A leucine at the very tip of the target chain marks this site on 7,8-dihydroneopterin aldolase from Alteromonadaceae. The binder is a 117-residue nanobody (VHH).

Target sequence: MDKIHIEGLEVFALIGVYDWEREHQQRLIVDVELCADLSMAAQTDNVDNTLNYAQIAQGIKDFAAKSQFKLIEALASHMVDWLLQSFPMLKKVRLKLSKPDILANAKNVAVEFTKEQTL

Starting nanobody: QLQLVESGGGLVQAGGSMRLSCAASGSIIDDPVGWHRQAPGKQRELVAAIRSQGEGYDDSVKGRFTISRDNTKNTVYLQMNSLKVEDTAVYYCARADMIDLRLKRYWGQGTQVTVSS

Folding the sequences together gives this model.
Amino acid sequence: MDKIHIEGLEVFALIGVYDWEREHQQRLIVDVELCADLSMAAQTDNVDNTLNYAQIAQGIKDFAAKSQFKLIEALASHMVDWLLQSFPMLKKVRLKLSKPDILANAKNVAVEFTKEQTL
Amino acid sequence: QLQLVESGGGLVQAGGSMRLSCAASGSIIDDPVGWHRQAPGKQRELVAAIRSQGEGYDDSVKGRFTISRDNTKNTVYLQMNSLKVEDTAVYYCARADMIDLRLKRYWGQGTQVTVSS
Repeated sequence: MDKIHIEGLEVFALIGVYDWEREHQQRLIVDVELCADLSMAAQTDNVDNTLNYAQIAQGIKDFAAKSQFKLIEALASHMVDWLLQSFPMLKKVRLKLSKPDILANAKNVAVEFTKEQTL
Repeated sequence: QLQLVESGGGLVQAGGSMRLSCAASGSIIDDPVGWHRQAPGKQRELVAAIRSQGEGYDDSVKGRFTISRDNTKNTVYLQMNSLKVEDTAVYYCARADMIDLRLKRYWGQGTQVTVSS
């Protein structure tokens, strides 16, 4: 199955349960694998036959910026739902959402969800 | 409350064609719409989906089924060609919406498609 990778995408979201966390957005990192059949795009060299990954990246940033979820699990899971319903060409999405700035004694905290297209 | 009504199902011989319609009671122009099916004793599965960014199909129907929409009639169609006995199922239209950034799905009542050999 063909894939598009968007790696290290910086997003900003309200995240966390404490009042100080709700006062301003925090920096998160999205790594996403977008699974789709890209054979037509590869054969035709036509942008209309592939996913617009610039549009997808902007949509991910906008989703995060509008969100008010408390948990990164909830943000990541609903972001995957949004991707699948927004782009019917997608067959499967794997998304890792990292919060590297929250734990001083750990290099990273991340959650990962994989979902198949169910619309 | 938005309602979805499927129509067009029935009995057809293998190799035949049939067109299903999903009429919405309100505008669905920006909403993703999908056709799902549930065969006896099986789980409901996505068959085809459409949104402004394009269409998607399950591999088992690719090349045989075509999803389309008519926004002036708030109707989504599923054109089914080269039907097989394995396509026998209840077909459901579903609309998806992101309410408060959470996916909510709305279902029709279903229409029976029976493919005889």

Every structure, gain and loss described here is computed rather than measured. Numbering is sequential along each chain and follows no antibody scheme. Each variant is made from and compared with the baseline, the best design so far.

## Variant 1

Q: Is Q53→R bad news for predicted binding?

A: Yes, predicted binding suffers. The binder's Q53, in CDR2, rests against target F87. Arginine leaves the pose uncertain, and its longer, charged side chain may suit this spot less well.

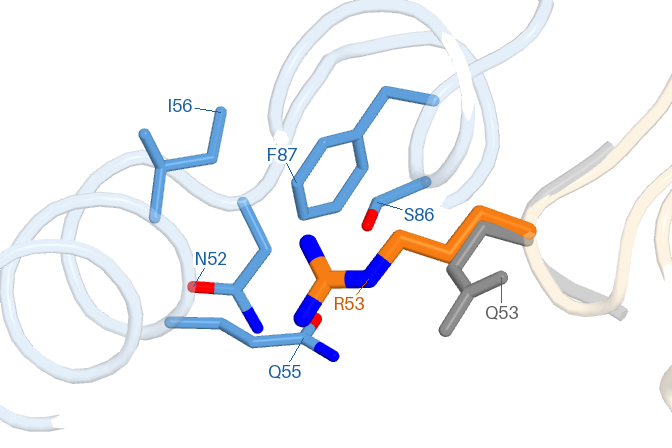
Q53→R is overlaid on the baseline pose near target Q55 and F87, with the old side chain gray, the new one orange and target residues blue. In every panel, a dashed line is a polar contact in that particular model; the text follows the consensus of the predictions, so the two can differ.

## Variant 2

Q: Is the L101→F variant predicted to be the better binder?

A: No, it is predicted to be far worse. In CDR3, L101 nestles among target F63, K66, S67 and F69. Phenylalanine yields no reliable pose. It is also hydrophobic, so the size and rigidity of its ring are the likelier problem.

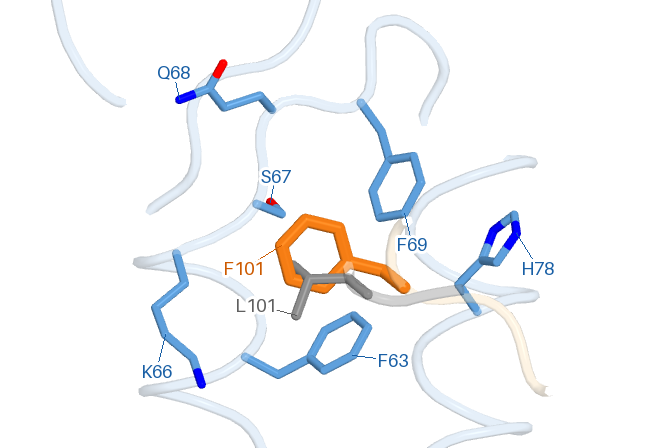
L101→F is overlaid on the baseline pose among target F63, K66, S67 and F69.

## Variant 3

Q: Is R105→T likely to hurt the interaction?

A: Yes, it likely hurts a great deal. R105 in CDR3 hydrogen-bonds to target T118 and the backbone of L119, the terminal leucine. The variant cannot be placed with confidence, and threonine is probably too short to reach those partners.

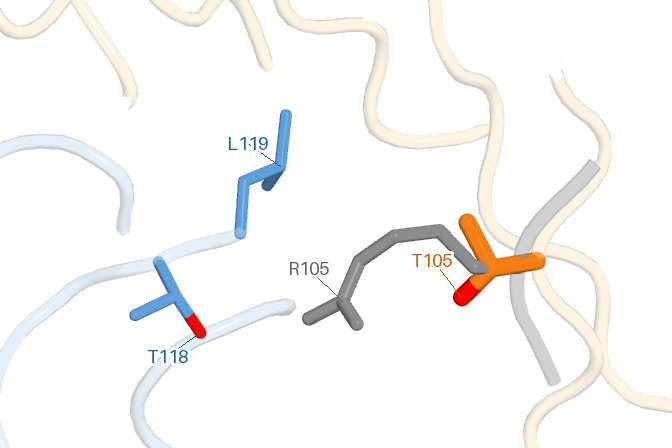
R105→T is overlaid on the baseline pose beside target T118 and L119.

## Variant 4

Q: How does R51→H compare with the baseline?

A: It probably underperforms. R51 in CDR2 hydrogen-bonds to target Q85 and S86 and lies against both, as well as P88. The histidine complex is uncertain, but a stiff ring may aim its polar atoms poorly here.

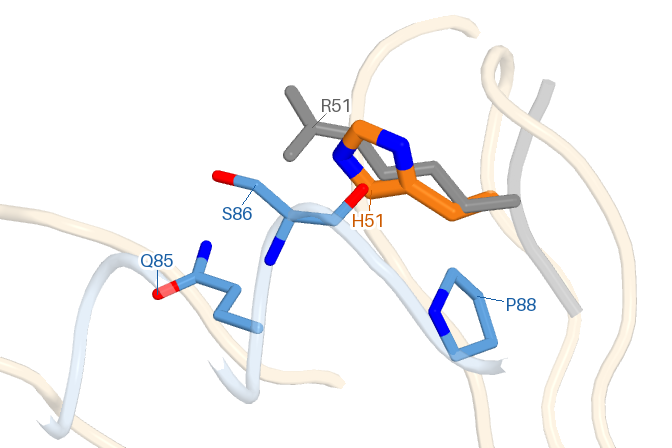
R51→H is shown with target Q85, S86 and P88.

## Variant 5

Q: Is the predicted effect of L103→P on affinity enhancing, neutral or detrimental?

A: Strongly detrimental, as modelled. L103 in CDR3 leans on D81 and Q85 of a target helix. Proline gives no dependable pose, perhaps because it both shortens the side chain and constrains the loop's backbone.

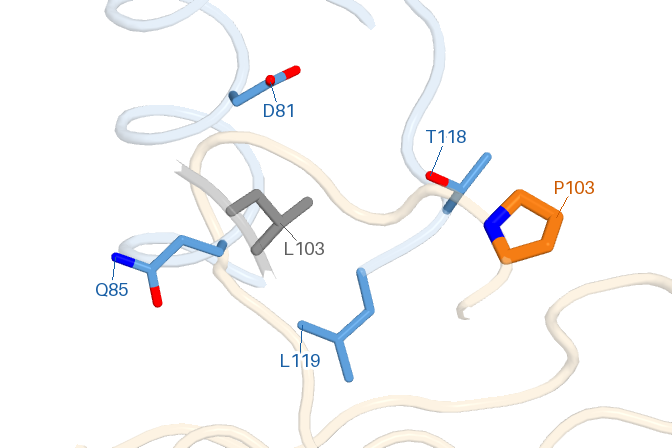
L103→P is overlaid on the baseline pose near target D81 and Q85.

## Variant 6

Q: Does G34→L + R102→N improve predicted binding over the baseline?

A: No, predicted binding declines sharply. G34 in CDR1 grazes target L119, while R102 in CDR3 lies against target F69 and H78. No clear pose emerges for the pair. Leucine might crowd the target's tail, or asparagine might fall short of the two rings, but the effects cannot be separated.

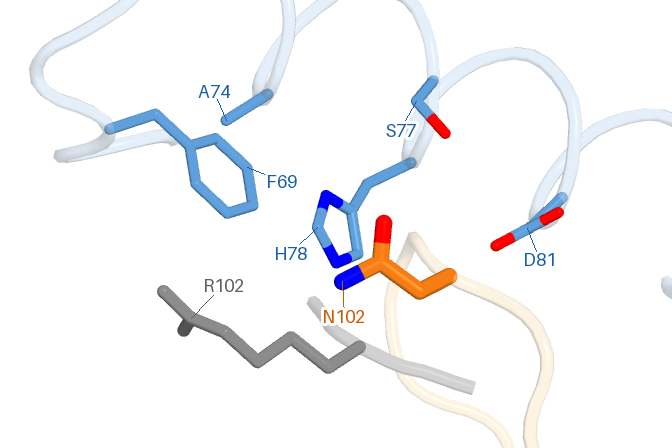
R102→N is overlaid on the baseline pose near target F69 and H78.

## Variant 7

Q: Is R105→M bad news for predicted binding?

A: Yes, predicted binding suffers badly, and the pose is unresolved. Methionine is long and flexible like arginine, but cannot donate the side-chain hydrogen bonds to target T118 and L119. Length alone appears insufficient.

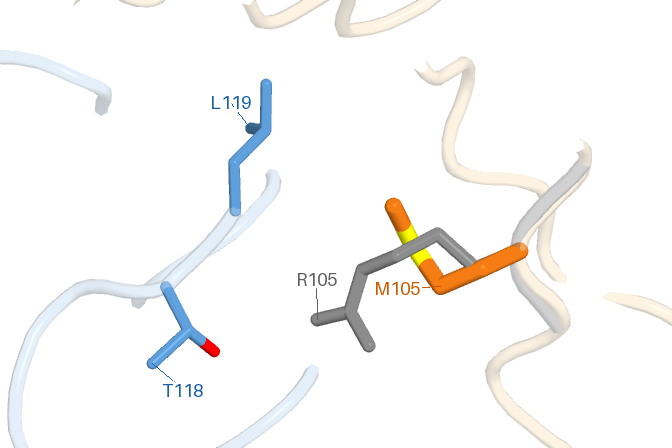
R105→M is overlaid on the baseline pose beside target T118 and L119.

## Variant 8

Q: Is the R51→N variant predicted to be the better binder?

A: Yes, it is predicted to be far better, and N51 joins the baseline. Arginine hydrogen-bonds to target Q85 and S86 and presses against them, whereas asparagine bonds to their backbone and keeps the contact with P88. Its short amide plausibly fits the end of this helix with less flexibility to lose.

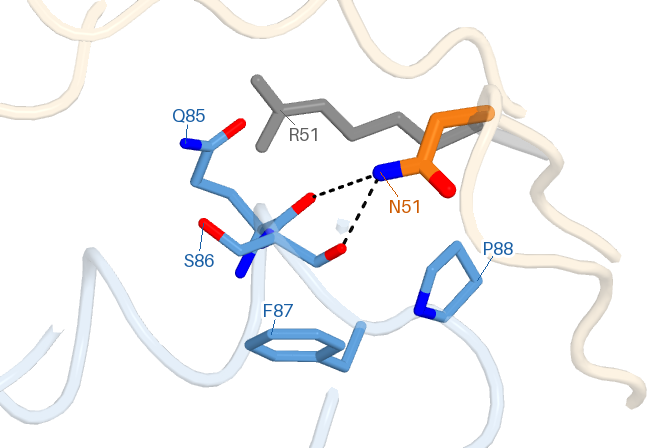
R51→N is shown with target Q85, S86 and P88.

## Variant 9

Q: Is Q53→G likely to hurt the interaction?

A: Yes, it likely hurts severely. In this baseline, the binder's Q53 hydrogen-bonds to target Q55 as well as touching F87. Glycine makes no lasting contact with the target and may also loosen CDR2.

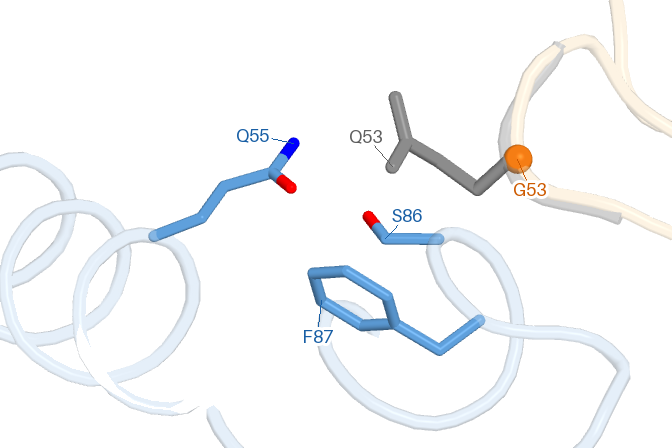
Q53→G is shown with target Q55, S86 and F87.

## Variant 10

Q: How does D97→V compare with the baseline?

A: It probably outperforms it, and V97 is carried forward. Neither aspartate nor valine at this CDR3 position touches the target consistently, so contacts do not explain the gain. An effect on loop shape is one possibility.

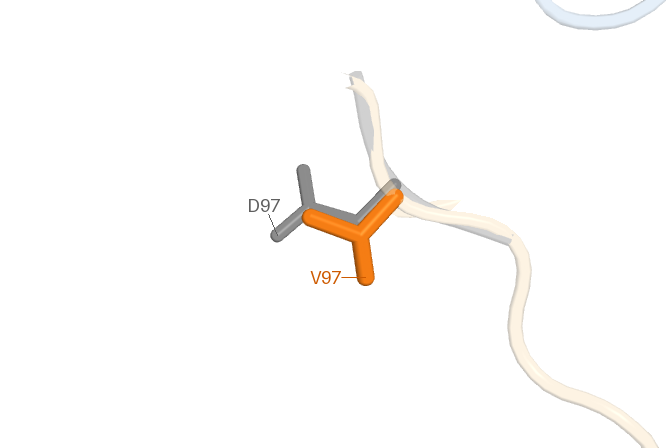
D97→V is shown with no target residue near enough to draw.

## Variant 11

Q: Is the predicted effect of A49→G on affinity enhancing, neutral or detrimental?

A: Detrimental, as modelled. A49 in CDR2 sits against target L119, while glycine only brushes P88 and L119. The binder's A96 also loses its contact with L119, suggesting that one methyl group helps seat the terminal leucine.

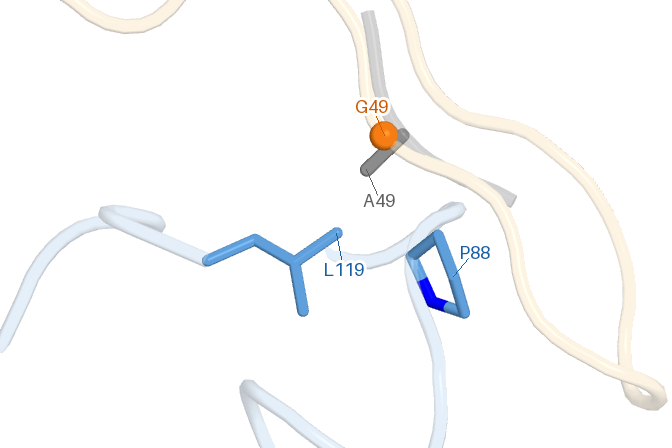
A49→G is shown with target P88 and L119.

## Variant 12

Q: Does L103→F improve predicted binding over the baseline?

A: No, predicted binding declines. The binder's L103 now rests on target Q85 alone, and phenylalanine adds D81 and W82. However, binder A96 parts from target L119, and binder M98 from target Q85. The ring seems to gain its contacts at its neighbours' expense.

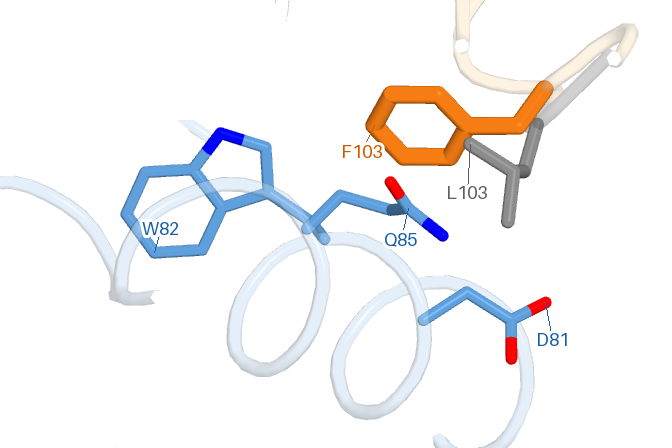
L103→F is shown with target D81, W82 and Q85.

## Variant 13

Q: Is the R105→L variant predicted to be the better binder?

A: No, it is predicted to be far worse. Here the binder's R105 hydrogen-bonds to target T118 and the backbone of both T118 and L119, and lies along L119. Leucine produces no trustworthy pose. Hydrophobic bulk apparently cannot replace those polar links.

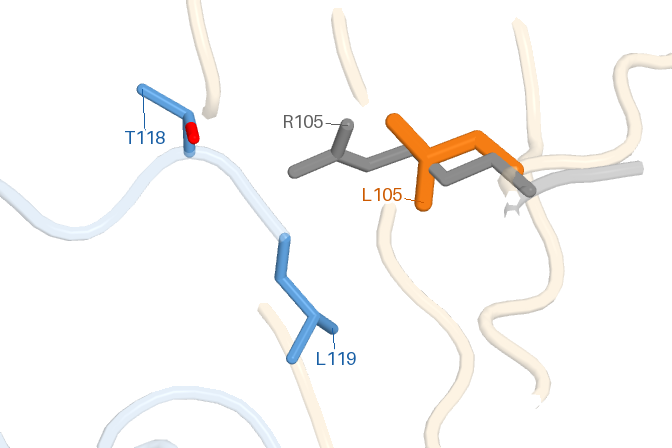
R105→L is shown with target T118 and L119.

## Variant 14

Q: Is Q53→S + R105→F likely to hurt the interaction?

A: Yes, it likely does serious harm, and the pose is uncertain. Serine may not reach target Q55 and F87 as glutamine does, and phenylalanine cannot reproduce arginine's hydrogen bonds to target T118 and L119. Losing R105 could suffice, given the earlier variants, so serine's share is unknown.

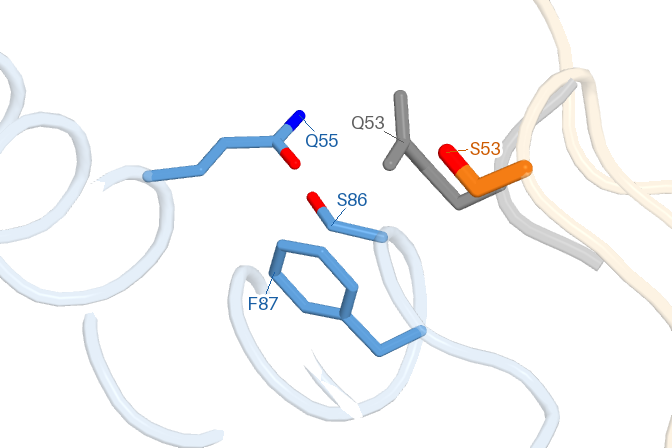
Q53→S is overlaid on the baseline pose near target Q55 and F87.

## Variant 15

Q: How does N51→Q + D58→Y compare with the baseline?

A: It probably underperforms by a wide margin, with no settled pose. Glutamine's extra carbon may push the amide out of line with the backbone of target Q85 and S86. Yet tyrosine also adds bulk in CDR2 where D58 only skims target K91, so either substitution could be responsible.

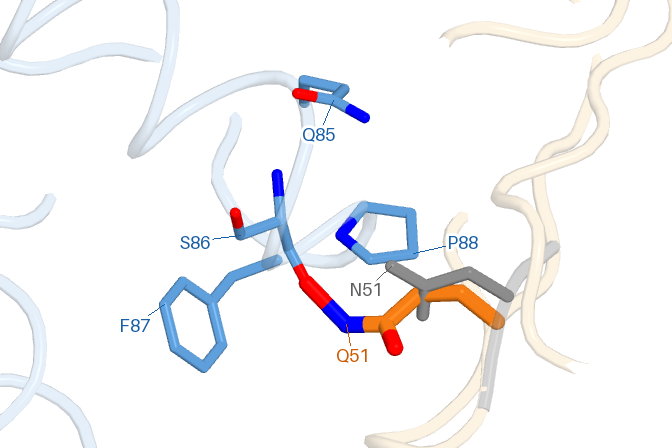
N51→Q is shown with target Q85, S86 and P88.

## Variant 16

Q: Is the predicted effect of L103→Y on affinity enhancing, neutral or detrimental?

A: Strongly detrimental, as modelled. Tyrosine keeps leucine's contact with target Q85 and adds D81 and W82, but binder M98 loses both target W82 and Q85. As with phenylalanine, an aromatic ring appears to compete with M98 for the helix surface.

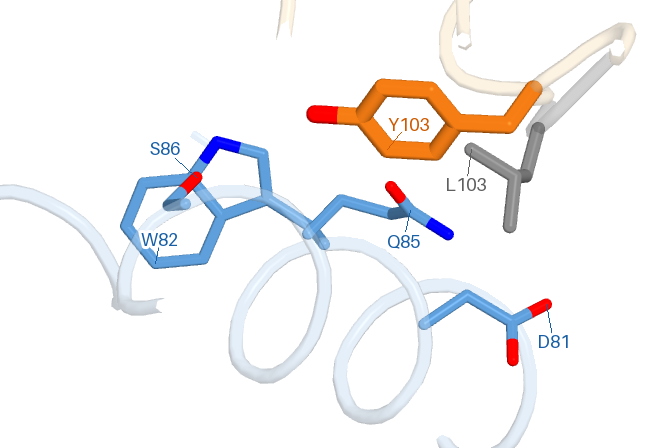
L103→Y is shown with target D81, W82 and Q85.

## Variant 17

Q: Does N51→T + L101→Y improve predicted binding over the baseline?

A: No, predicted binding falls steeply. Threonine keeps the hydrogen bond to the backbone of target S86 but not Q85. Tyrosine leaves target F63, K66 and S67, lying against F69 and H78 with a backbone hydrogen bond to H78.

Elsewhere, binder Q53 gains target S86, while binder L46, A96 and M98 lose target T118, L119 and W82, respectively. The interface seems to shift broadly, and neither substitution can be blamed alone.

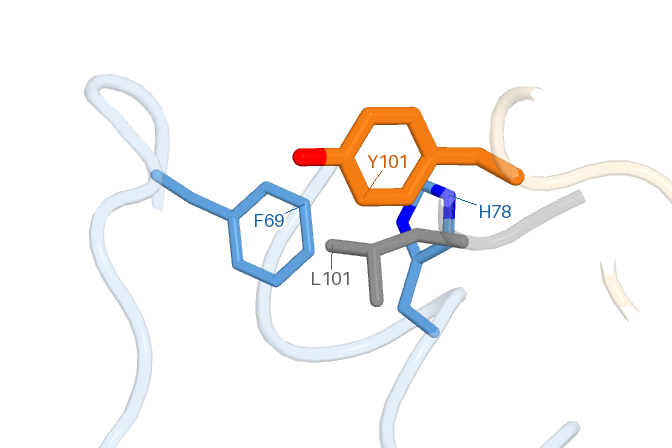
L101→Y is shown near target F69 and H78, with the baseline overlaid on the variant's pose.

## Variant 18

Q: Is G56→P bad news for predicted binding?

A: Yes, predicted binding suffers greatly. G56 in CDR2 has only glancing contact with target P88 and M89, too little to explain the loss. The proline variant has no convincing pose, possibly because its locked backbone distorts CDR2.

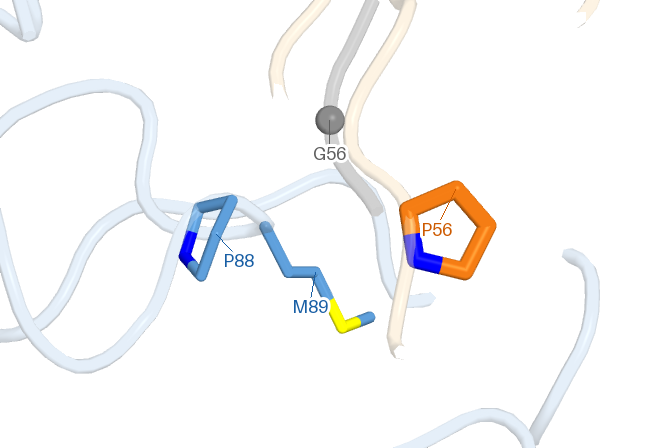
G56→P is overlaid on the baseline pose near target P88 and M89.

## Variant 19

Q: Is the P32→L + G56→F variant predicted to be the better binder?

A: Yes, it is predicted to be far better, and both substitutions are kept. In CDR1, L32 retains proline's contacts with target Q85 and L119 and adds P88. In CDR2, F56 spreads over target P88, K91 and Q117, where glycine offers almost no surface.

Binder A94 also gains target L119, and binder A96 forms a backbone hydrogen bond with target Q85. On the other side, target K91 loses its backbone hydrogen bond with binder Y57 and sits near the like charge of binder K62. Fuller packing plausibly outweighs these costs, though the credit belongs to the pair.

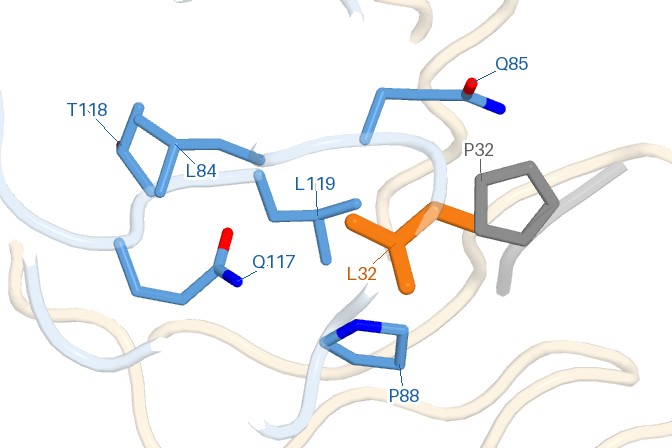
P32→L is shown with target Q85, P88 and L119.

## What this target wants

The best design overall carries P32→L + R51→N + G56→F + D97→V and is predicted to bind far better than the start.

Final nanobody: QLQLVESGGGLVQAGGSMRLSCAASGSIIDDLVGWHRQAPGKQRELVAAINSQGEFYDDSVKGRFTISRDNTKNTVYLQMNSLKVEDTAVYYCARAVMIDLRLKRYWGQGTQVTVSS

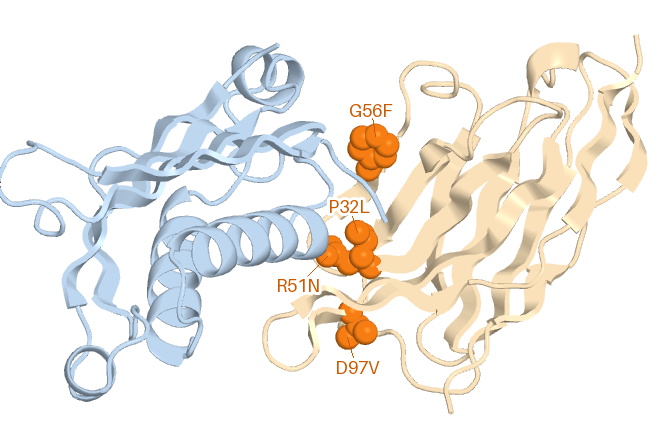
The whole final complex shows the target in pale blue and the binder in pale orange, with side chains that differ from the start as orange spheres.

The predictions favor surrounding the target's terminal L119 with binder L32, H36, L46, A94 and A96, while R105 hydrogen-bonds to its backbone. Threonine, methionine and leucine are all poor replacements for that arginine, and alanine is preferred to glycine at binder position 49.

Around target Q85 to P88, they favor asparagine's short amide at binder position 51, glutamine at 53, and hydrophobic L32 and F56 together. In CDR3, they favor leucines at 101 and 103 and valine over aspartate at 97. The modelled interface also retains binder M98 against target W82, binder R102 against target F69 and H78, and salt bridges from binder D59 and K62 to target K91 and D37, respectively, though none of these is tested alone.

They disfavor aromatic rings at binder positions 101 and 103, proline at 56 or 103, and glycine or arginine at 53. Added bulk appears to help where it covers open target surface, and to hurt where it displaces a neighbour's contacts.